Designing a minibinder against a SPOR domain-containing protein

The target is a SPOR domain-containing protein from a termite gut metagenome, and the sequence may cover only one of its domains.

Target sequence: MLGTRHTGDEVKILKISGYRVQLYAGNNSREAHNYVTTLASKVKELFPDTEVYTFFTPPRWICQAGDFSTIEEAEAMLHQLKSFLLLKDMFIVKEQINVRL

Starting binder: SDEFIERVRDPLDEILDLIRFGIEIARNQGEDPPDDEIIDERVPVRIEYIASVLGGPLTDAEREQLATMLREQIRLLAAQ

A model of the two together, with the target as the first chain:
Amino acid sequence: MLGTRHTGDEVKILKISGYRVQLYAGNNSREAHNYVTTLASKVKELFPDTEVYTFFTPPRWICQAGDFSTIEEAEAMLHQLKSFLLLKDMFIVKEQINVRL
Amino acid sequence: SDEFIERVRDPLDEILDLIRFGIEIARNQGEDPPDDEIIDERVPVRIEYIASVLGGPLTDAEREQLATMLREQIRLLAAQ
């Protein structure tokens, strides 16, 4: 057997290289933190099956959507999110993503 | 029709709430609100979202009614 394998009795998360859609990058402020938190909640309401991540990478609060193994999947989500959101700077990023086994 | 308007109210309110929030973020970043061209460009995909939530295709008359409602409501939000 090669690589990481999950057991049948528990859910495993595999971290691999993949793609996400970056929705927002704010500054180091309470307001930016509140915006990413609210944005994540609203996107999750529209797309319940899509994970949405908020985190702080100094000096910015970041919001990203999805865990996509292919660029085509990420492009489809980007297109959908651009259609609903009026945010100017949305783009695909390469990230270590979480894949359930 | 009045029955159609009631059917679309919840998904329409959801869309309008998201747009309001996006406009708020844009204003805090010093950006202008969306103009009519951008609003019109984004109407068809929002109608398709509502159709999918309602579980079926909309008639041409229903699409036209939704398009009018969306354009008017989004313009009001952008003007605030």

All structures and binding effects described here were computed, and none was measured.

1. The first variant carried E31Q, in a binder loop where the glutamate lay against target K88. The predicted consequence was that binding was preserved, and the starting design remained the template. Glutamine still rested on K88, although binder L18 and I23 lost touch with target L46 and L86, respectively. The negative charge at this position apparently contributed little.

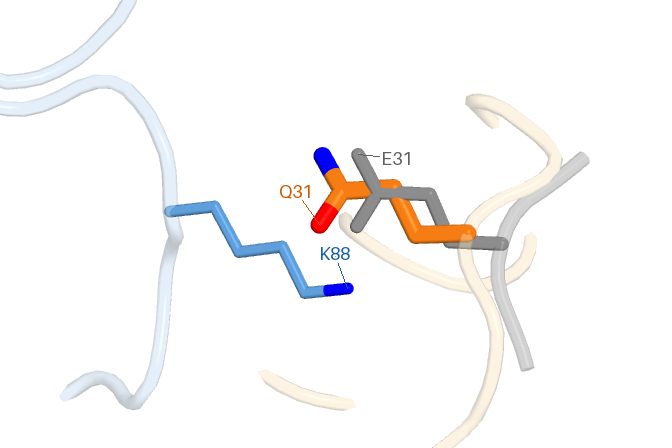
E31Q beside target K88, with the old side chain in gray, the new one in orange and the target in blue. Throughout, dashed lines are the polar contacts of just the one model drawn; the description keeps to bonds found in a majority of the models.

2. Q29F replaced a glutamine in the binder's first helix that only grazed target Y24. Binding was predicted to deteriorate, and the mutation was dropped. The variant could not be placed reliably on the target, so there were no contacts to interpret. A rigid aromatic ring may be hard to accommodate at this edge of the interface.

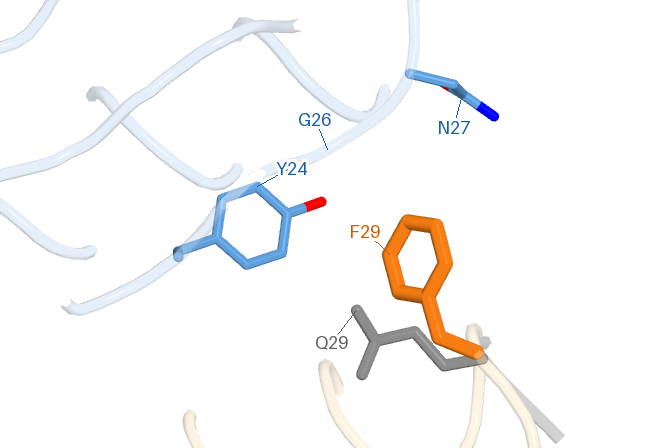
Q29F with target Y24, G26 and N27.

3. P11H+I19V changed two residues in the first helix: P11 had no consistent contact with the target, and I19 just brushed target F84 and L86. This binder was predicted to engage the target far more tightly, and it became the template. H11 and V19 made no more contact than their predecessors. Elsewhere, binder Y49 gained a hydrogen bond to the backbone of target L46 and binder D17 settled against target K42, while binder L18 and I23 lost some packing. Removing a proline, which cannot donate a backbone hydrogen bond, may have steadied the helix, but neither mutation was tested alone.

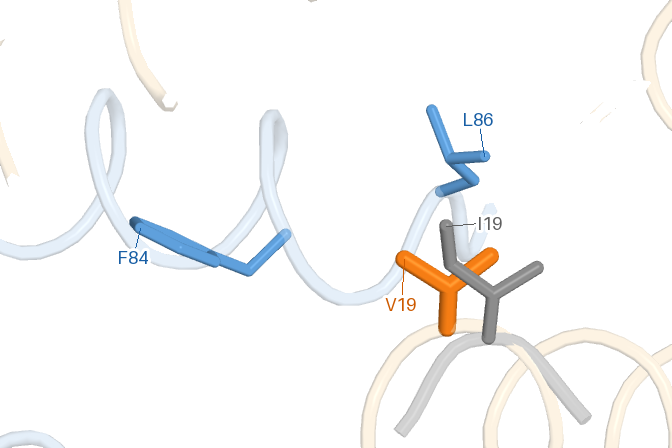
I19V with target F84 and L86.

4. I25F altered a first-helix isoleucine that nestled among target Y24, Y35 and L87. The computed outcome was a large loss of binding, and the template was kept. No dependable bound structure emerged. The likeliest reading is that this hydrophobic recess suits a compact, branched side chain better than a broad ring.

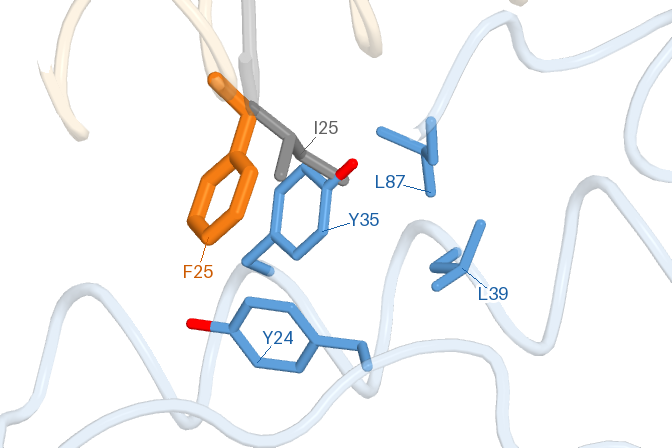
I25F among target Y24, Y35, L39 and L87.

5. I38L exchanged one isomer for another in the binder's second helix, where the isoleucine made glancing contact with target L86. The model indicated essentially unaltered binding, so I38 stayed. Leucine sat more fully against L86, and binder L18 regained target L46, but the extra packing brought no clear benefit. Either aliphatic shape seemed acceptable here.

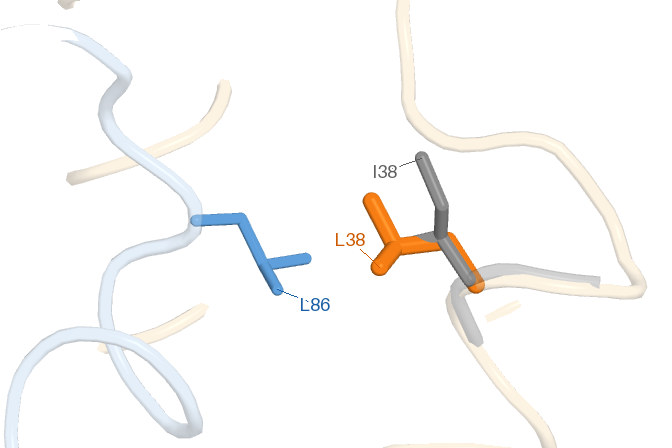
I38L next to target L86.

6. L18Q+Y49F involved both helices. Binder L18 rested on target F84 and L85, while binder Y49 lay across target L46, F47 and F84 and hydrogen-bonded to the L46 backbone. Versus the template, this variant was predicted to be much the weaker binder, and it was discarded. Its position on the target was uncertain. Glutamine would put a polar amide on a hydrophobic patch, and phenylalanine lacks the hydroxyl that presumably made the hydrogen bond; either or both could be responsible.

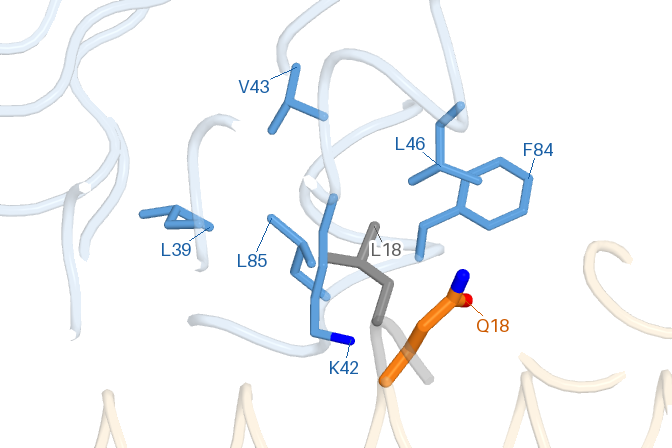
L18Q with target L39, K42, V43, L46, F84 and L85.

7. I25Y returned to the binder isoleucine held by target Y24, Y35 and L87. The predicted consequence was severely weakened binding, and isoleucine was retained. As with phenylalanine, no convincing complex was found. The shared result pointed to the size and shape of the ring more than to tyrosine's hydroxyl.

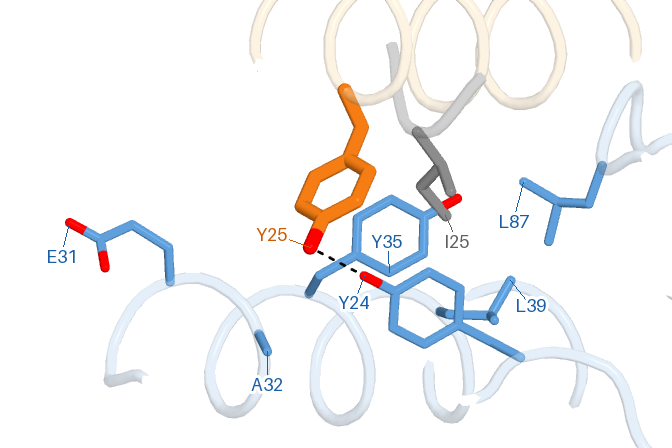
I25Y with target Y24, E31, A32, Y35, L39 and L87.

8. D17W+F21D changed two residues one turn apart in the first helix. D17 formed a salt bridge with target K42 and lay near target E45, and F21 spread over target Y35, T38, L39 and K42. Binding deteriorated sharply in the prediction, and neither mutation was kept. The variant had no well-defined binding position. It had given up the salt bridge and put a carboxylate on a largely nonpolar surface, both plausible costs that could not be separated.

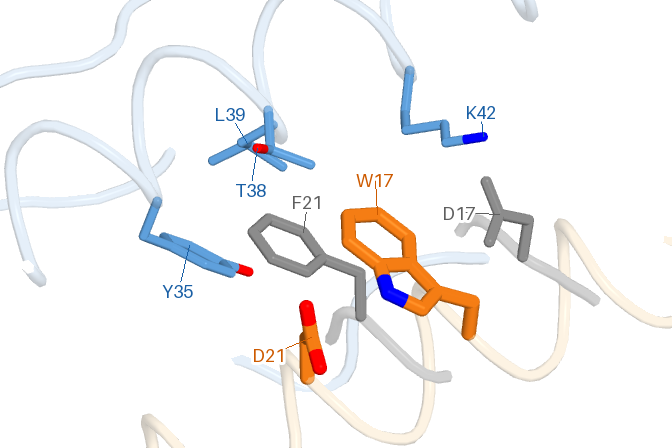
D17W+F21D with target Y35, T38, L39 and K42.

9. R42I replaced a second-helix arginine that hydrogen-bonded to the backbone of target K82 and leaned on target S83 and L86. The resulting binder was expected to hold the target less tightly than the template did, and it was set aside. Isoleucine kept only the L86 contact, and binder E14 and D17 lost packing on target L46 and K42, respectively. Arginine can reach backbone carbonyls at the end of this target helix, which a short hydrocarbon cannot do, and that probably mattered.

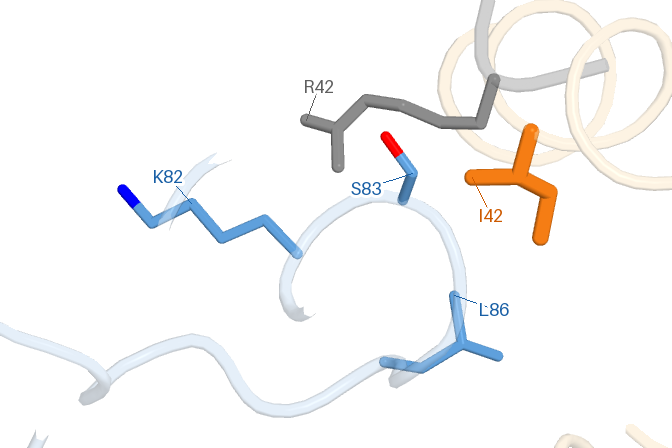
R42I with target K82, S83 and L86.

10. E24F changed a first-helix glutamate that lay against target Y35. The modelled outcome was a loss of binding, so E24 stayed. Phenylalanine also contacted Y35, while binder N28 switched its hydrogen bond from target E31 to Y35. These contacts did not clearly explain the loss, but offering Y35 another aromatic partner brought no predicted advantage.

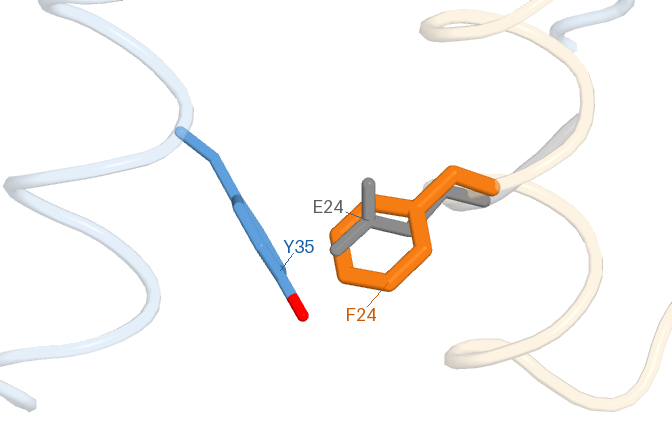
E24F against target Y35.

11. R42M put a long, flexible, uncharged residue in place of the binder arginine that reached target K82, S83 and L86. The model indicated impaired binding, and the template was unchanged. Like isoleucine, methionine touched only L86. Binder L18 gained packing and binder R46 gained a hydrogen bond to the backbone of target F84, but these did not compensate. Length alone seemed insufficient without arginine's polar tip.

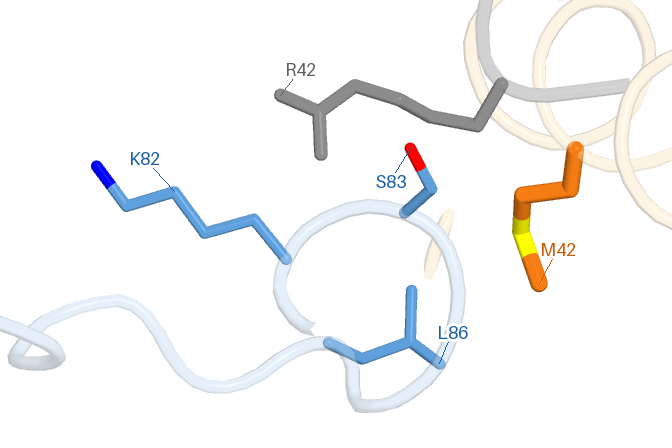
R42M with target K82, S83 and L86.

12. E14Q concerned a first-helix glutamate that rested on target L46, close to the similarly charged target E45. Versus the template, this variant was probably the stronger binder, and it became the new template, retaining P11H+I19V. Glutamine kept the L46 contact, and nothing else in the interface changed. Swapping the carboxylate for an amide of similar size most likely relieved repulsion from E45 at no cost in packing.

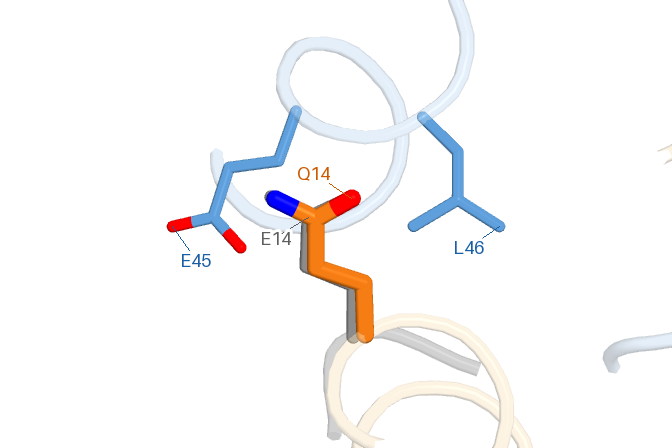
E14Q with target E45 and L46.

13. R42M was tried again on the template containing Q14, where the arginine still bonded to the backbone of target K82 and touched S83 and L86. The predicted consequence was weakened binding, and arginine was kept. Methionine once more held only L86, while binder L18, V19 and V45 shifted or lost contacts. The same result in a second background strengthened the inference that the arginine's hydrogen bonding was useful.

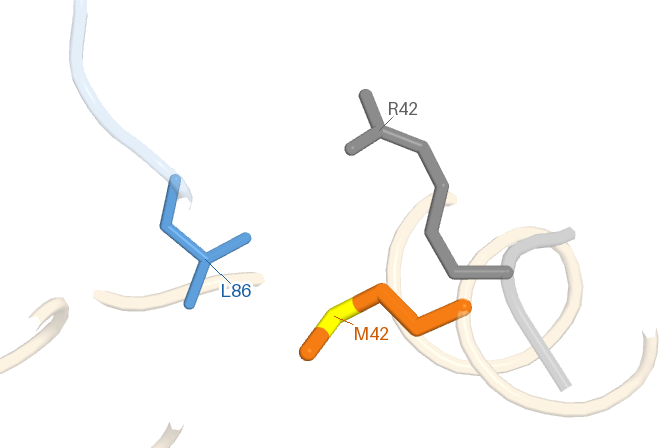
R42M near target L86, with the old binder laid onto the new pose.

14. N28Y replaced a first-helix asparagine that hydrogen-bonded to target E31 and lay against target Y35. Predicted binding deteriorated, and the mutation was not carried forward. Tyrosine touched both residues but made no hydrogen bond to E31, and binder R42 slipped off target L86. The bulky ring may have disturbed how the binder sat, although the lost hydrogen bond could not yet be ruled out as the cause.

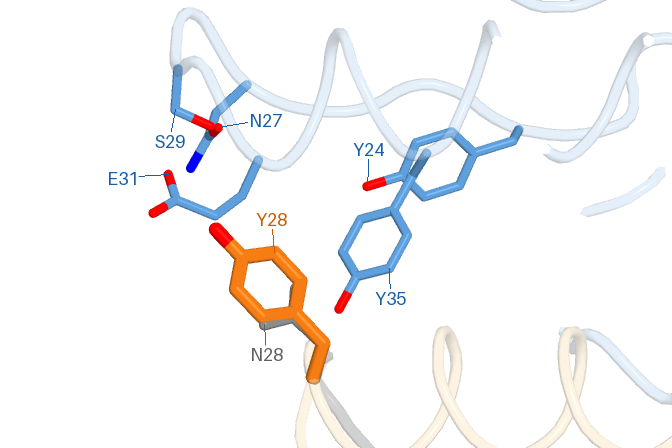
N28Y with target Y24, N27, S29, E31 and Y35.

15. R46L changed a second-helix arginine that hydrogen-bonded to the backbone of target S83 and lay on target F84. The binder bearing it was predicted to engage the target far more tightly, and it became the template. Leucine packed against both S83 and F84, while binder R42 moved its hydrogen bond from the target's K82 backbone to that of S83. Binder L18 and I38 gained contact with target L46 and L86, respectively, and binder loop residues E31 and P34 drew away from the target. Leucine probably suited the nonpolar surface of F84 better, with R42 taking over the polar role.

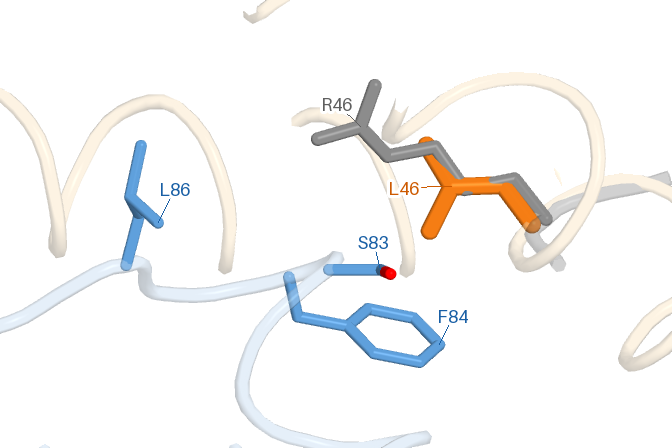
R46L with target S83, F84 and L86.

16. I25F+Y49D altered both ends of the interface. Binder I25 sat among target Y24, Y35 and L87, and binder Y49 covered target L46, F47 and F84 while bonding to the L46 backbone. The computed outcome was a large loss of binding, and the pair was rejected. F25 touched the two tyrosines but not L87, consistent with a poor fit. D49 hydrogen-bonded to target Q80 and still touched F84, but lost L46 and F47. Because I25F alone had already been very costly in an earlier prediction, the share due to Y49D was unclear.

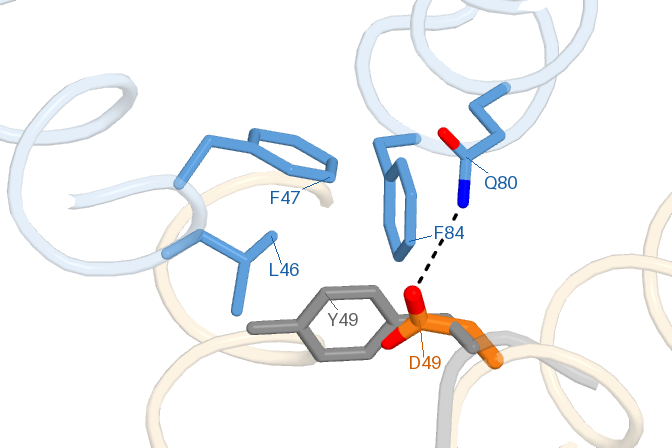
Y49D with target L46, F47, Q80 and F84.

17. N28Q lengthened by one methylene the binder asparagine that bonded to target E31 and rested on Y35. The model indicated about the same binding, so the template stood. Glutamine kept the Y35 contact but lost the hydrogen bond. That bond therefore seemed dispensable, making bulk the likelier problem with N28Y.

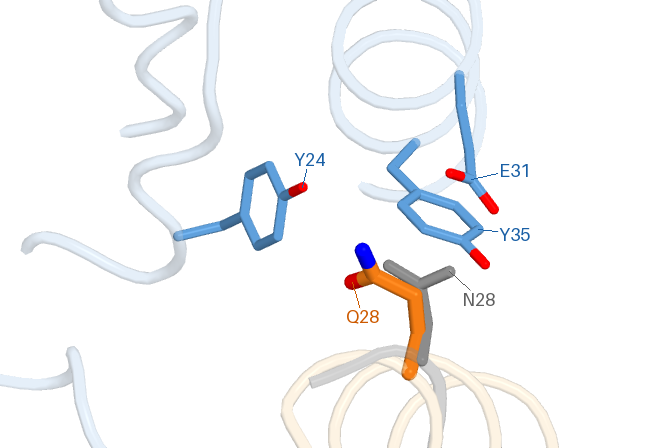
N28Q with target Y24, E31 and Y35.

The best design carried P11H+I19V+E14Q+R46L. It had a confidently modelled interface and was predicted to bind far better than the starting binder.

Final sequence: SDEFIERVRDHLDQILDLVRFGIEIARNQGEDPPDDEIIDERVPVLIEYIASVLGGPLTDAEREQLATMLREQIRLLAAQ

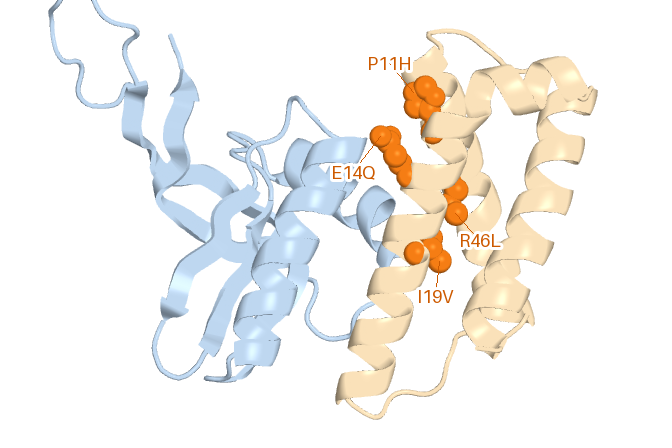
The final complex, with the target in pale blue, the binder in pale orange and the side chains that differ from the start as orange spheres.

The predictions favored a binder that covers two hydrophobic areas of this target. Around target F84, with L46 and L85 nearby, the binder supplied I15, L18, V19, L46 and Y49, and leucine was much preferred to arginine at binder position 46. Around target Y35, it supplied an aromatic F21 and a compact, branched I25, which also reached target Y24 and L87. The evidence for keeping binder L18, F21 and Y49, and the salt bridge from D17 to target K42, was less direct, since each was changed only in a double mutant.

At the margins, the predictions favored arginine at binder position 42 to hydrogen-bond to the target backbone around K82 to F84, and a neutral amide at position 14, next to target E45. Either amide served at binder position 28, and either isoleucine or leucine at 38. Histidine at 11 and valine at 19 were supported only as a pair. The changes to avoid, by these predictions, were purely hydrophobic replacements at binder position 42 and aromatic rings at 24, 28, 29 and especially 25.